Q: What surface does this minibinder cover on its target, a bacterial MPN domain-containing protein?

The target sequence is: MINEYKLVIPKSIKEQLFEHALSINPIESCGYLGGKDGEVTVFYPMTNVDNSPEHFSFDPKEQFATVKSARNEGLSLIGVYHSHPETPARLSDEDLKLFNDPDPVYIIVSLKNEKPDMAGFKIFKEDENTIEVHKVNLIERGD

The 79-residue starting binder is: MDPLARRALRIAARIDGSNRGEKRRREREFDRIADRMSKAQLRRAFRVVAAFLDEASKEQLMGLAGMRLLDRVDQRIEQ

Predicted structure:
């Protein structure tokens, strides 16, 4: 069976992610994407409390506030985004250690090249040693 | 801390490491516990969770599933 994951990202939101990542480069940026039915409708930029070019952590108060905001807007947090200032848009070993939630798409924005690019992944962990990673088809839609 | 609140918090802290079937079971258990608590009990548990998030999570990343469970407490207090 061919299993294909998709996520629709409006062009304007893709642009917001790139702008956000560039604005604090070389510090890793991070955030959530809110949406419904496989379509992103809002970007929630978040603070990287590690303030690091190689690691990010959310502020738990910002996380909780964002979960509440999405609920109040009738949305789910369907994406988790962070940037790689110096490396490709691929999951690192550290990313795989930290990313445990199978529900969102994990989106990586890479600033390695002159033009930012991005990739999305779904991650399923049965245990700490059994990890399935699926690349997500990110569908840009003009808005 | 109320024993029900402690059990609910343990579920929220651990759920992000669960497979899909176990995740659904843990979500249902969380909801059953929360449904048995008064608003006063929920407010006390929420106050403890907020303080805990402020202190403990500087060292660890809690995932969205856990945060959504904590938000279900907030929803019950609000209604």
């Amino acid at each position: 069976m061919i299993n294909e994951y998709k996520l629709v990202i409006p062009k304007s939101i893709k642009e917001q992610l790139f702008e956000h990542a560039l604005s604090i480069n070389p510090i890793e940026s991070c955030g959530y994407l809110g949406g419904k039915d496989g379509e992103v409708t809002v970007f929630y930029p978040m603070t990287n409390v590690d303030n690091s070019p190689e690691h990010f952590s959310f502020d738990p108060k910002e996380q909780f506030a964002t979960v509440k905001s999405a609920r109040n807007e009738g949305l789910s947090l369907i994406g988790v985004y962070h940037s790689h200032p110096e490396t490709p848009a691929r999951l690192s070993d550290e990313d795989l250690k930290l990313f445990n939630d199978p529900d969102p798409v994990y989106i990586i924005v890479s600033l390695k090249n002159e033009k930012p690019d991005m990739a999305g992944f779904k991650i399923f962990k049965e245990d700490e040693n059994t990890i399935e990673v699926h690349k997500v088809n990110l569908i840009e839609r003009g808005d | 801390m109320d024993p029900l609140a402690r059990r609910a918090l343990r579920i929220a802290a651990r759920i992000d490491g669960s497979n899909r079937g176990e995740k659904r079971r843990r979500e249902r258990e969380f909801d059953r516990i929360a449904d048995r608590m008064s608003k006063a009990q929920l407010r006390r548990a929420f106050r403890v969770v907020a303080a805990f998030l402020d202190e403990a999570s500087k060292e660890q990343l809690m995932g969205l599933a856990g945060m959504r469970l904590l938000d279900r407490v907030d929803q019950r207090i609000e209604q």

A: It covers a target helix bearing P60, F64, V67, K68 and R71, nearby strand residues Y32 and L77, and an acidic loop containing D101 and D103. All structures and outcomes here are computed, not measured. Each trial is compared with the reference, the best design so far.

Q: Trial 1 is L64F. What happens when this binder leucine, resting on target Y32 and L77, turns aromatic?

A: Predicted affinity decreases sharply, and the binder has no reliable placement. The ring may be too bulky there.

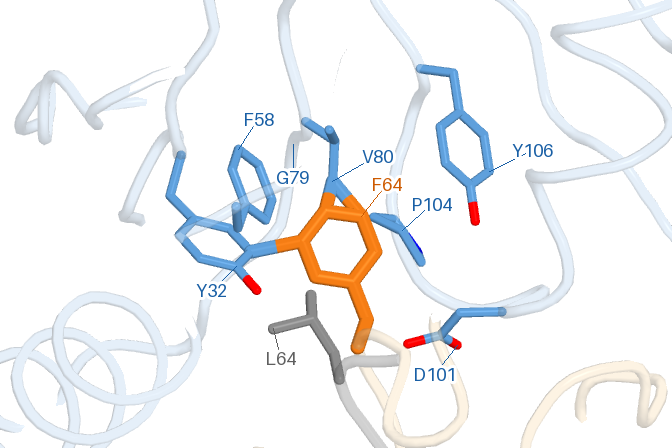
L64F near target Y32, V80 and P104, with the old side chain gray, the new one orange and target residues blue. Only one of the repeated predictions is pictured each time, with dashes for its possible hydrogen bonds; the discussion ignores those that don't recur across predictions.

Q: Binder A65 only grazes target D101. How does A65Y fare in trial 2?

A: It is expected to be a much weaker binder. No convincing complex forms, perhaps because tyrosine lacks room beside the acidic loop.

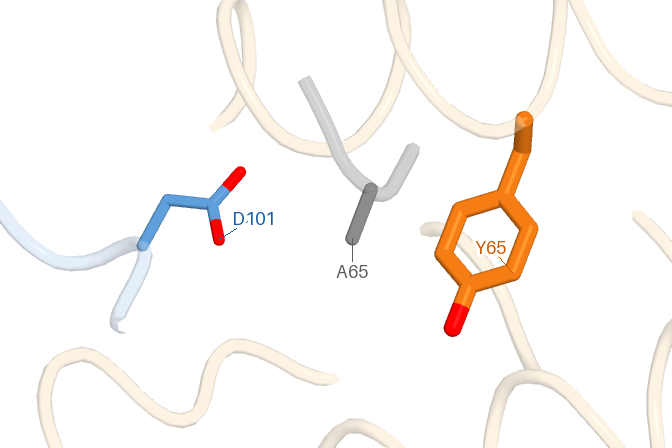
A65Y beside target D101, overlaid on the earlier design's pose.

Q: Trial 3 is D16K/A65G. Binder D16 sits near the like-charged target D101, which A65 brushes. What follows?

A: The modelled interaction gets far weaker, with no settled arrangement. Glycine may destabilize binder helix 4, outweighing any relief of repulsion, but neither substitution is isolated.

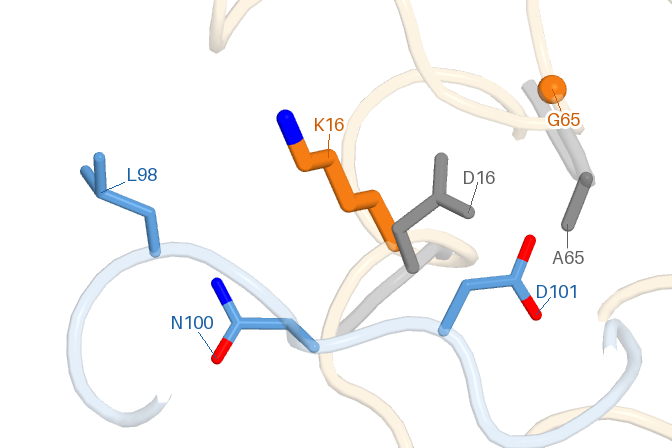
D16K/A65G with target L98, N100 and D101.

Q: Binder D71 lies against target V67, K68 and R71, and both it and binder E78 form salt bridges to that arginine. What about D71Y/E78Q in trial 4?

A: The pair is predicted to diminish binding greatly. Docking becomes uncertain, plausibly because two acids facing a basic patch are gone.

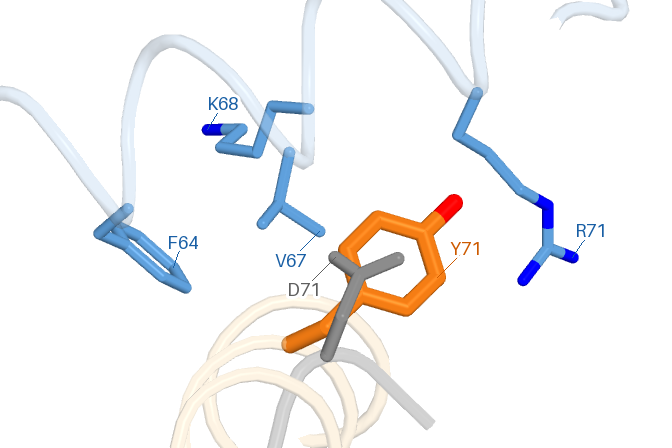
D71Y among target F64, V67, K68 and R71.

Q: Trial 5, L53W/D71M, replaces the same aspartate and a helix 3 leucine touching target P60. How does it compare?

A: It is far inferior by the score and lacks a dependable pose. Methionine cannot keep the salt bridge, though the large tryptophan could also contribute.

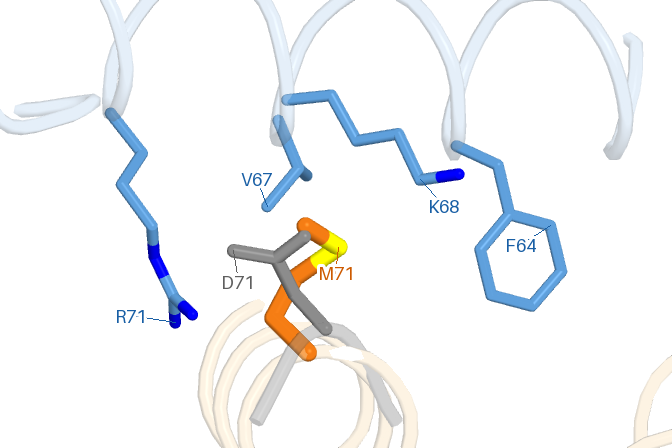
D71M facing target V67, K68 and R71.

Q: And D71Y alone, at that salt-bridging position, in trial 6?

A: Predicted affinity again decreases steeply, leaving the placement unresolved. This substitution suffices for the loss, suggesting that the site favors a small acid.

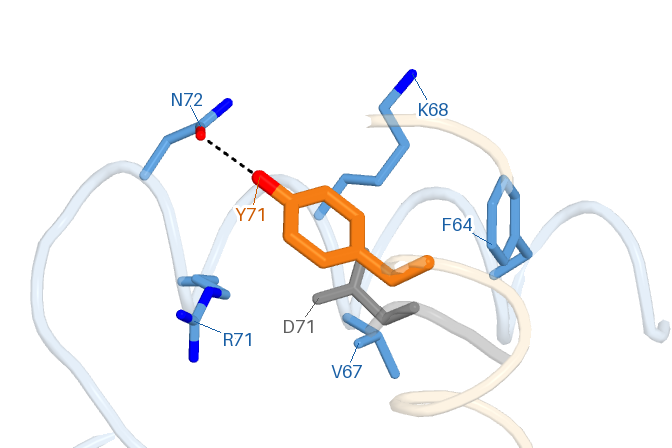
D71Y near target K68, R71 and N72.

Q: Trial 7 is L64Y/M67L. Binder L64 meets target Y32 and L77, while binder M67 meets target P60, Q63 and F64. What is the result?

A: A much weaker binder is expected, with no clear binding geometry. Tyrosine may crowd the site, but the two effects cannot be separated here.

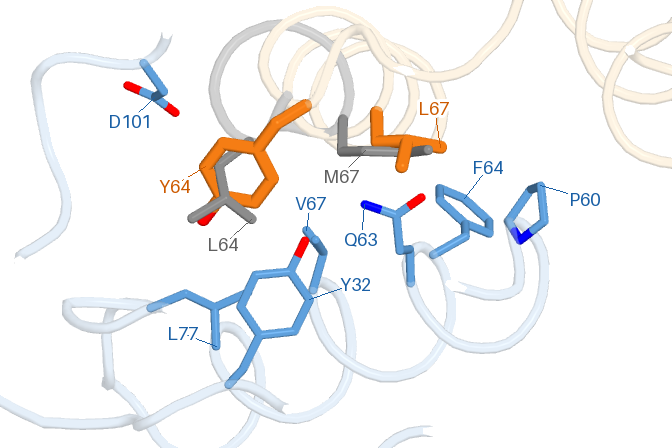
L64Y/M67L with target Y32, P60, F64 and L77.

Q: In trial 8, S57P/L64W changes that leucine again, plus a helix 3 serine against target P60. What happens?

A: The modelled interaction gets much weaker, and no trustworthy pose emerges. Tryptophan is probably too large, and proline could also distort the helix.

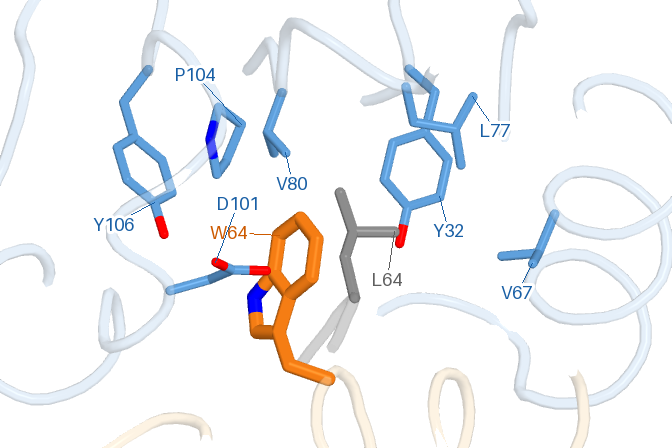
L64W near target Y32, L77, V80 and P104.

Q: Binder Q75, in helix 4, leans on target R71. What does Q75W do in trial 9?

A: It is predicted to diminish binding severely. The complex is too uncertain for its contacts to explain why.

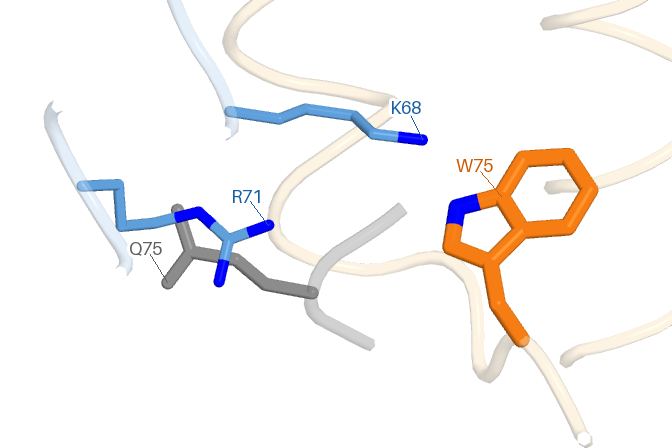
Q75W beside target K68 and R71, overlaid on the earlier design's pose.

Q: Trial 10 is L61P, in the binder loop before helix 4, where leucine touches target F58. How does it fare?

A: Predicted affinity increases greatly, and this becomes the reference. The proline rests on target S57. Binder D74 gains contact with target F64 and binder E78 pairs with target K68, while binder L53 leaves target P60. Proline restricts the backbone, so it may hold the loop in a shape that seats helix 4.

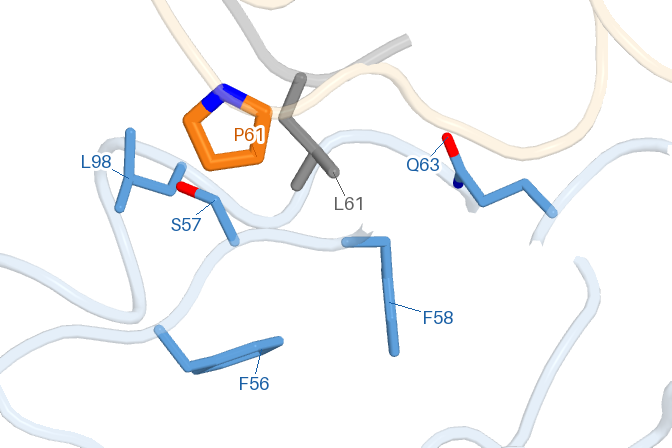
L61P with target F56, S57, F58 and L98.

Q: With L61P carried forward, trial 11 makes M67L alone, at the methionine touching target P60, Q63 and F64. What changes?

A: The variant is inferior by the score. Leucine keeps target Q63 and F64 but trades P60 for V67, and binder P61 loses target S57. A flexible, unbranched chain probably fits this surface better.

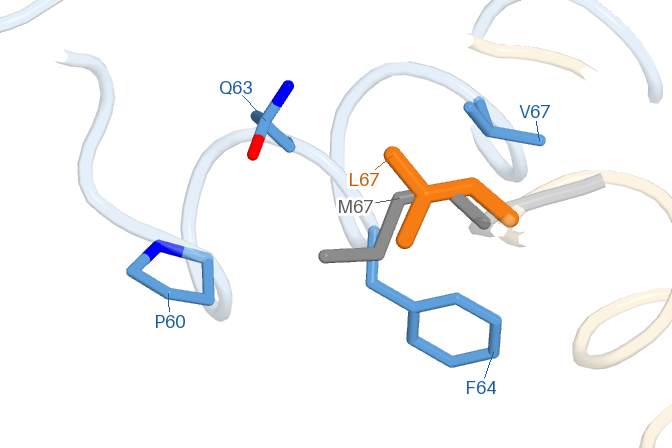
M67L against target P60, Q63, F64 and V67.

Q: Trial 12 is R10A/R44E, in binder helices 1 and 3. Neither arginine contacts the target consistently. Is there an effect?

A: The pair is predicted to boost binding, and both join the reference. Neither new residue has a steady target contact, but binder N19 and R20 now engage target E126. The effect seems indirect, perhaps through reduced positive charge on the binder, and neither substitution can be credited alone.

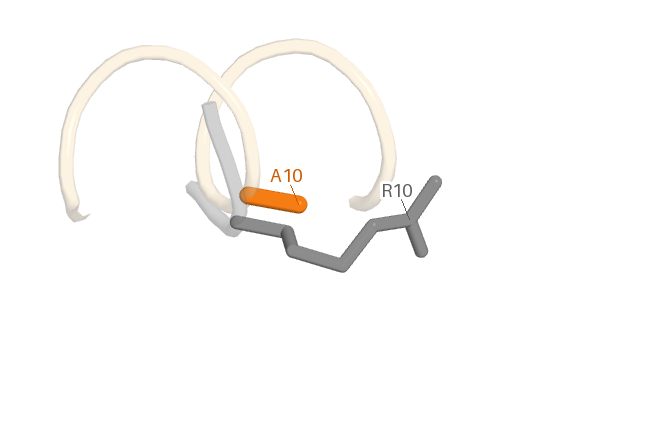
R10A, with no target residue close enough to draw.

Q: Binder R20, in helix 2, lies on target P102 and F124 and pairs with E126. What does R20E give in trial 13?

A: The modelled interaction gets weaker. Glutamate retains only P102 of those partners and sits near the acidic target D103, so repulsion likely replaces attraction.

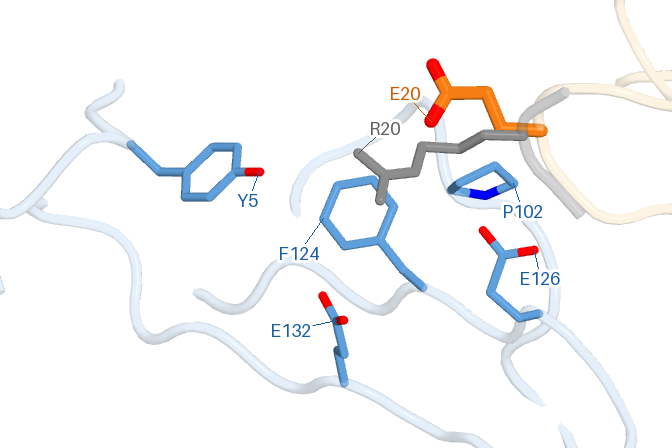
R20E near target P102, F124, E126 and E132.

Q: Trial 14 is R24F/Q75F. Binder R24, in helix 2, has no lasting target contact, and Q75 touches target R71. What is the outcome?

A: Predicted affinity is essentially unchanged, so the reference stays. Binder F24 finds no steady partner and F75 still touches target R71, while the binder's R20 salt bridge to target E126 and L64 contact with target L77 drop out. A ring thus seems tolerable at position 75 in this background.

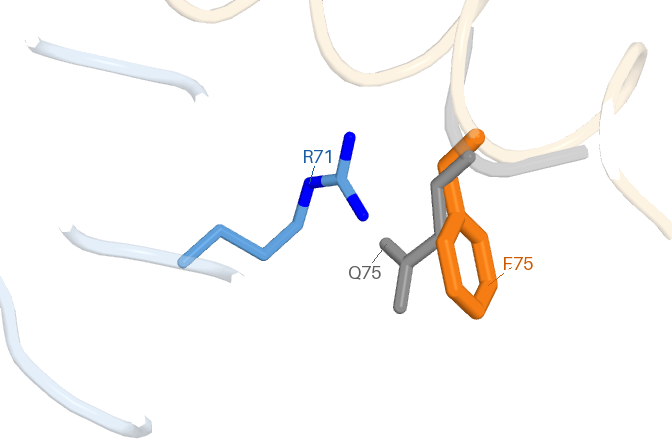
Q75F beside target R71.

Q: Binder D74, in helix 4, touches target F64 and forms salt bridges with K68 and R71. What about D74K in trial 15?

A: It is expected to be a weaker binder. Lysine still reaches target F64, but puts a positive charge beside K68, which probably repels it.

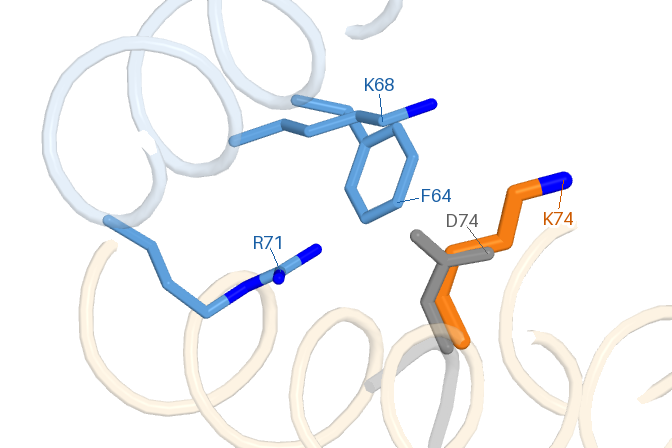
D74K facing target F64, K68 and R71.

Q: Trial 16 is N19K. This binder loop asparagine rests against target E126 and hydrogen-bonds to its backbone. How does lysine compare?

A: Predicted affinity decreases. Lysine touches E126 but loses the hydrogen bond and forms no salt bridge. The specific bond apparently matters more than an opposite charge nearby.

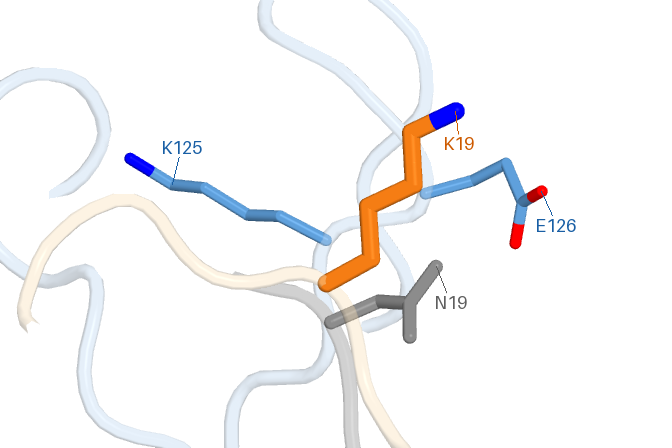
N19K beside target K125 and E126.

Q: Binder G63, in the loop before helix 4, hardly reaches target Q63. What does G63L do in trial 17?

A: It is superior by the score and becomes the reference. Binder L63 makes a backbone hydrogen bond to target Q63. Binder P61 gains contact with target F56 and a backbone hydrogen bond with F58, and binder M62 reaches target Y106. Replacing flexible glycine may organize the loop enough to outweigh salt bridges lost elsewhere.

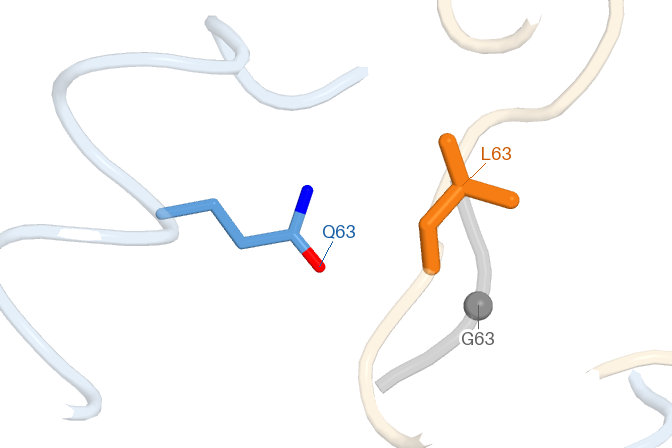
G63L next to target Q63.

Q: Trial 18 makes L64F on this reference, where the leucine touches target Y32, L77 and P104 and has a backbone hydrogen bond to Q63. What happens here?

A: It is predicted to diminish binding. The ring adds contacts with target V80 and D101, but the hydrogen bond disappears, as do binder K23's salt bridges to target D101 and D103. The extra bulk probably shifts the binder, consistent with every aromatic variant at this position.

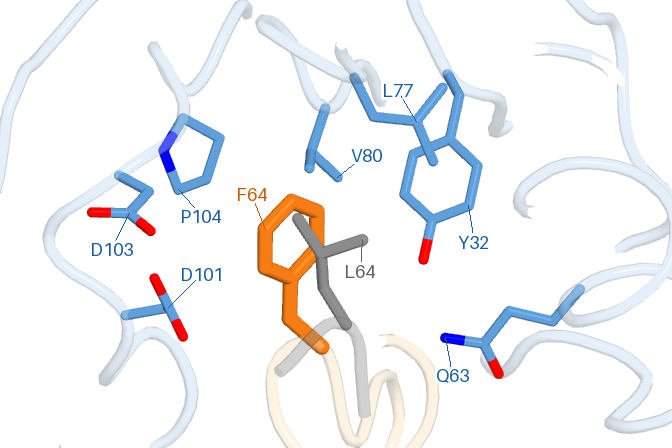
L64F among target Y32, L77, V80, D101 and P104.

Q: Trial 19 is R68S/D71T. Both binder residues touch target V67, with R68 bridging to target D103 and D71 to target R71. What follows?

A: The modelled interaction gets far weaker, without a credible docking arrangement. Short neutral side chains cannot keep those salt bridges, a likely cause, though each substitution's share is unknown.

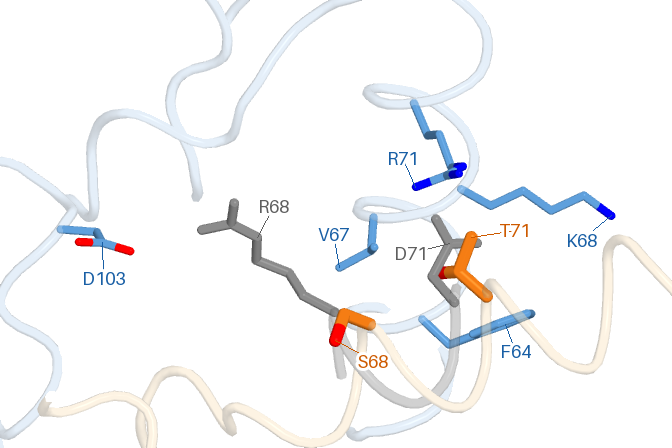
R68S/D71T with target V67, K68, R71 and D103.

Q: Which design is best overall?

A: The trial 17 design, carrying R10A/R44E/L61P/G63L, is expected to be a much stronger binder than the start, and its predicted interface is confident.

Its sequence is: MDPLARRALAIAARIDGSNRGEKRRREREFDRIADRMSKAQLREAFRVVAAFLDEASKEQPMLLAGMRLLDRVDQRIEQ

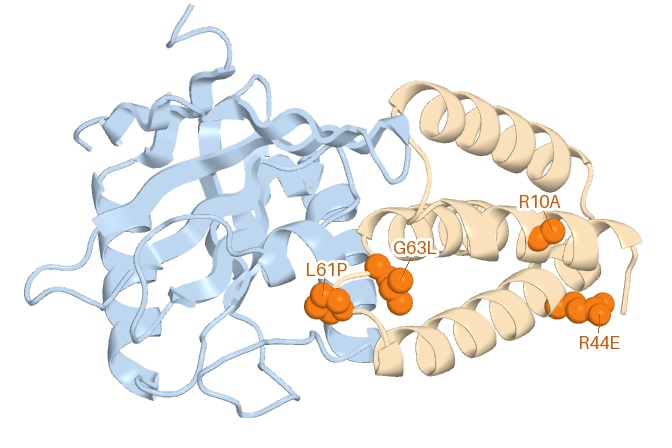
The final complex, with the target pale blue, the binder pale orange and side chains that differ from the start as orange spheres.

Q: What does this target want from a binder?

A: The predictions favor a nonpolar center presented by a restrained loop. Binder P61 and M62 cover target F56, F58, L98 and Y106, with leucine preferred over glycine at binder position 63. Binder position 64 suits leucine against target Y32, L77 and P104, and position 67 suits methionine against target P60 and F64.

Around that center, they favor matched charges. Binder acids D71 and D74 face target R71 and K68, binder K23 and R68 face the target's acidic loop, and binder R20 pairs with target E126 and E132. Binder N19 adds a hydrogen bond to the target backbone.

They disfavor aromatic rings at binder position 64, tyrosine at 65, leucine at 67, lysine at 19, loss of the acid at 71 and charge reversal at 20 or 74. Tryptophan at 75 is also disfavored, at least in the starting design.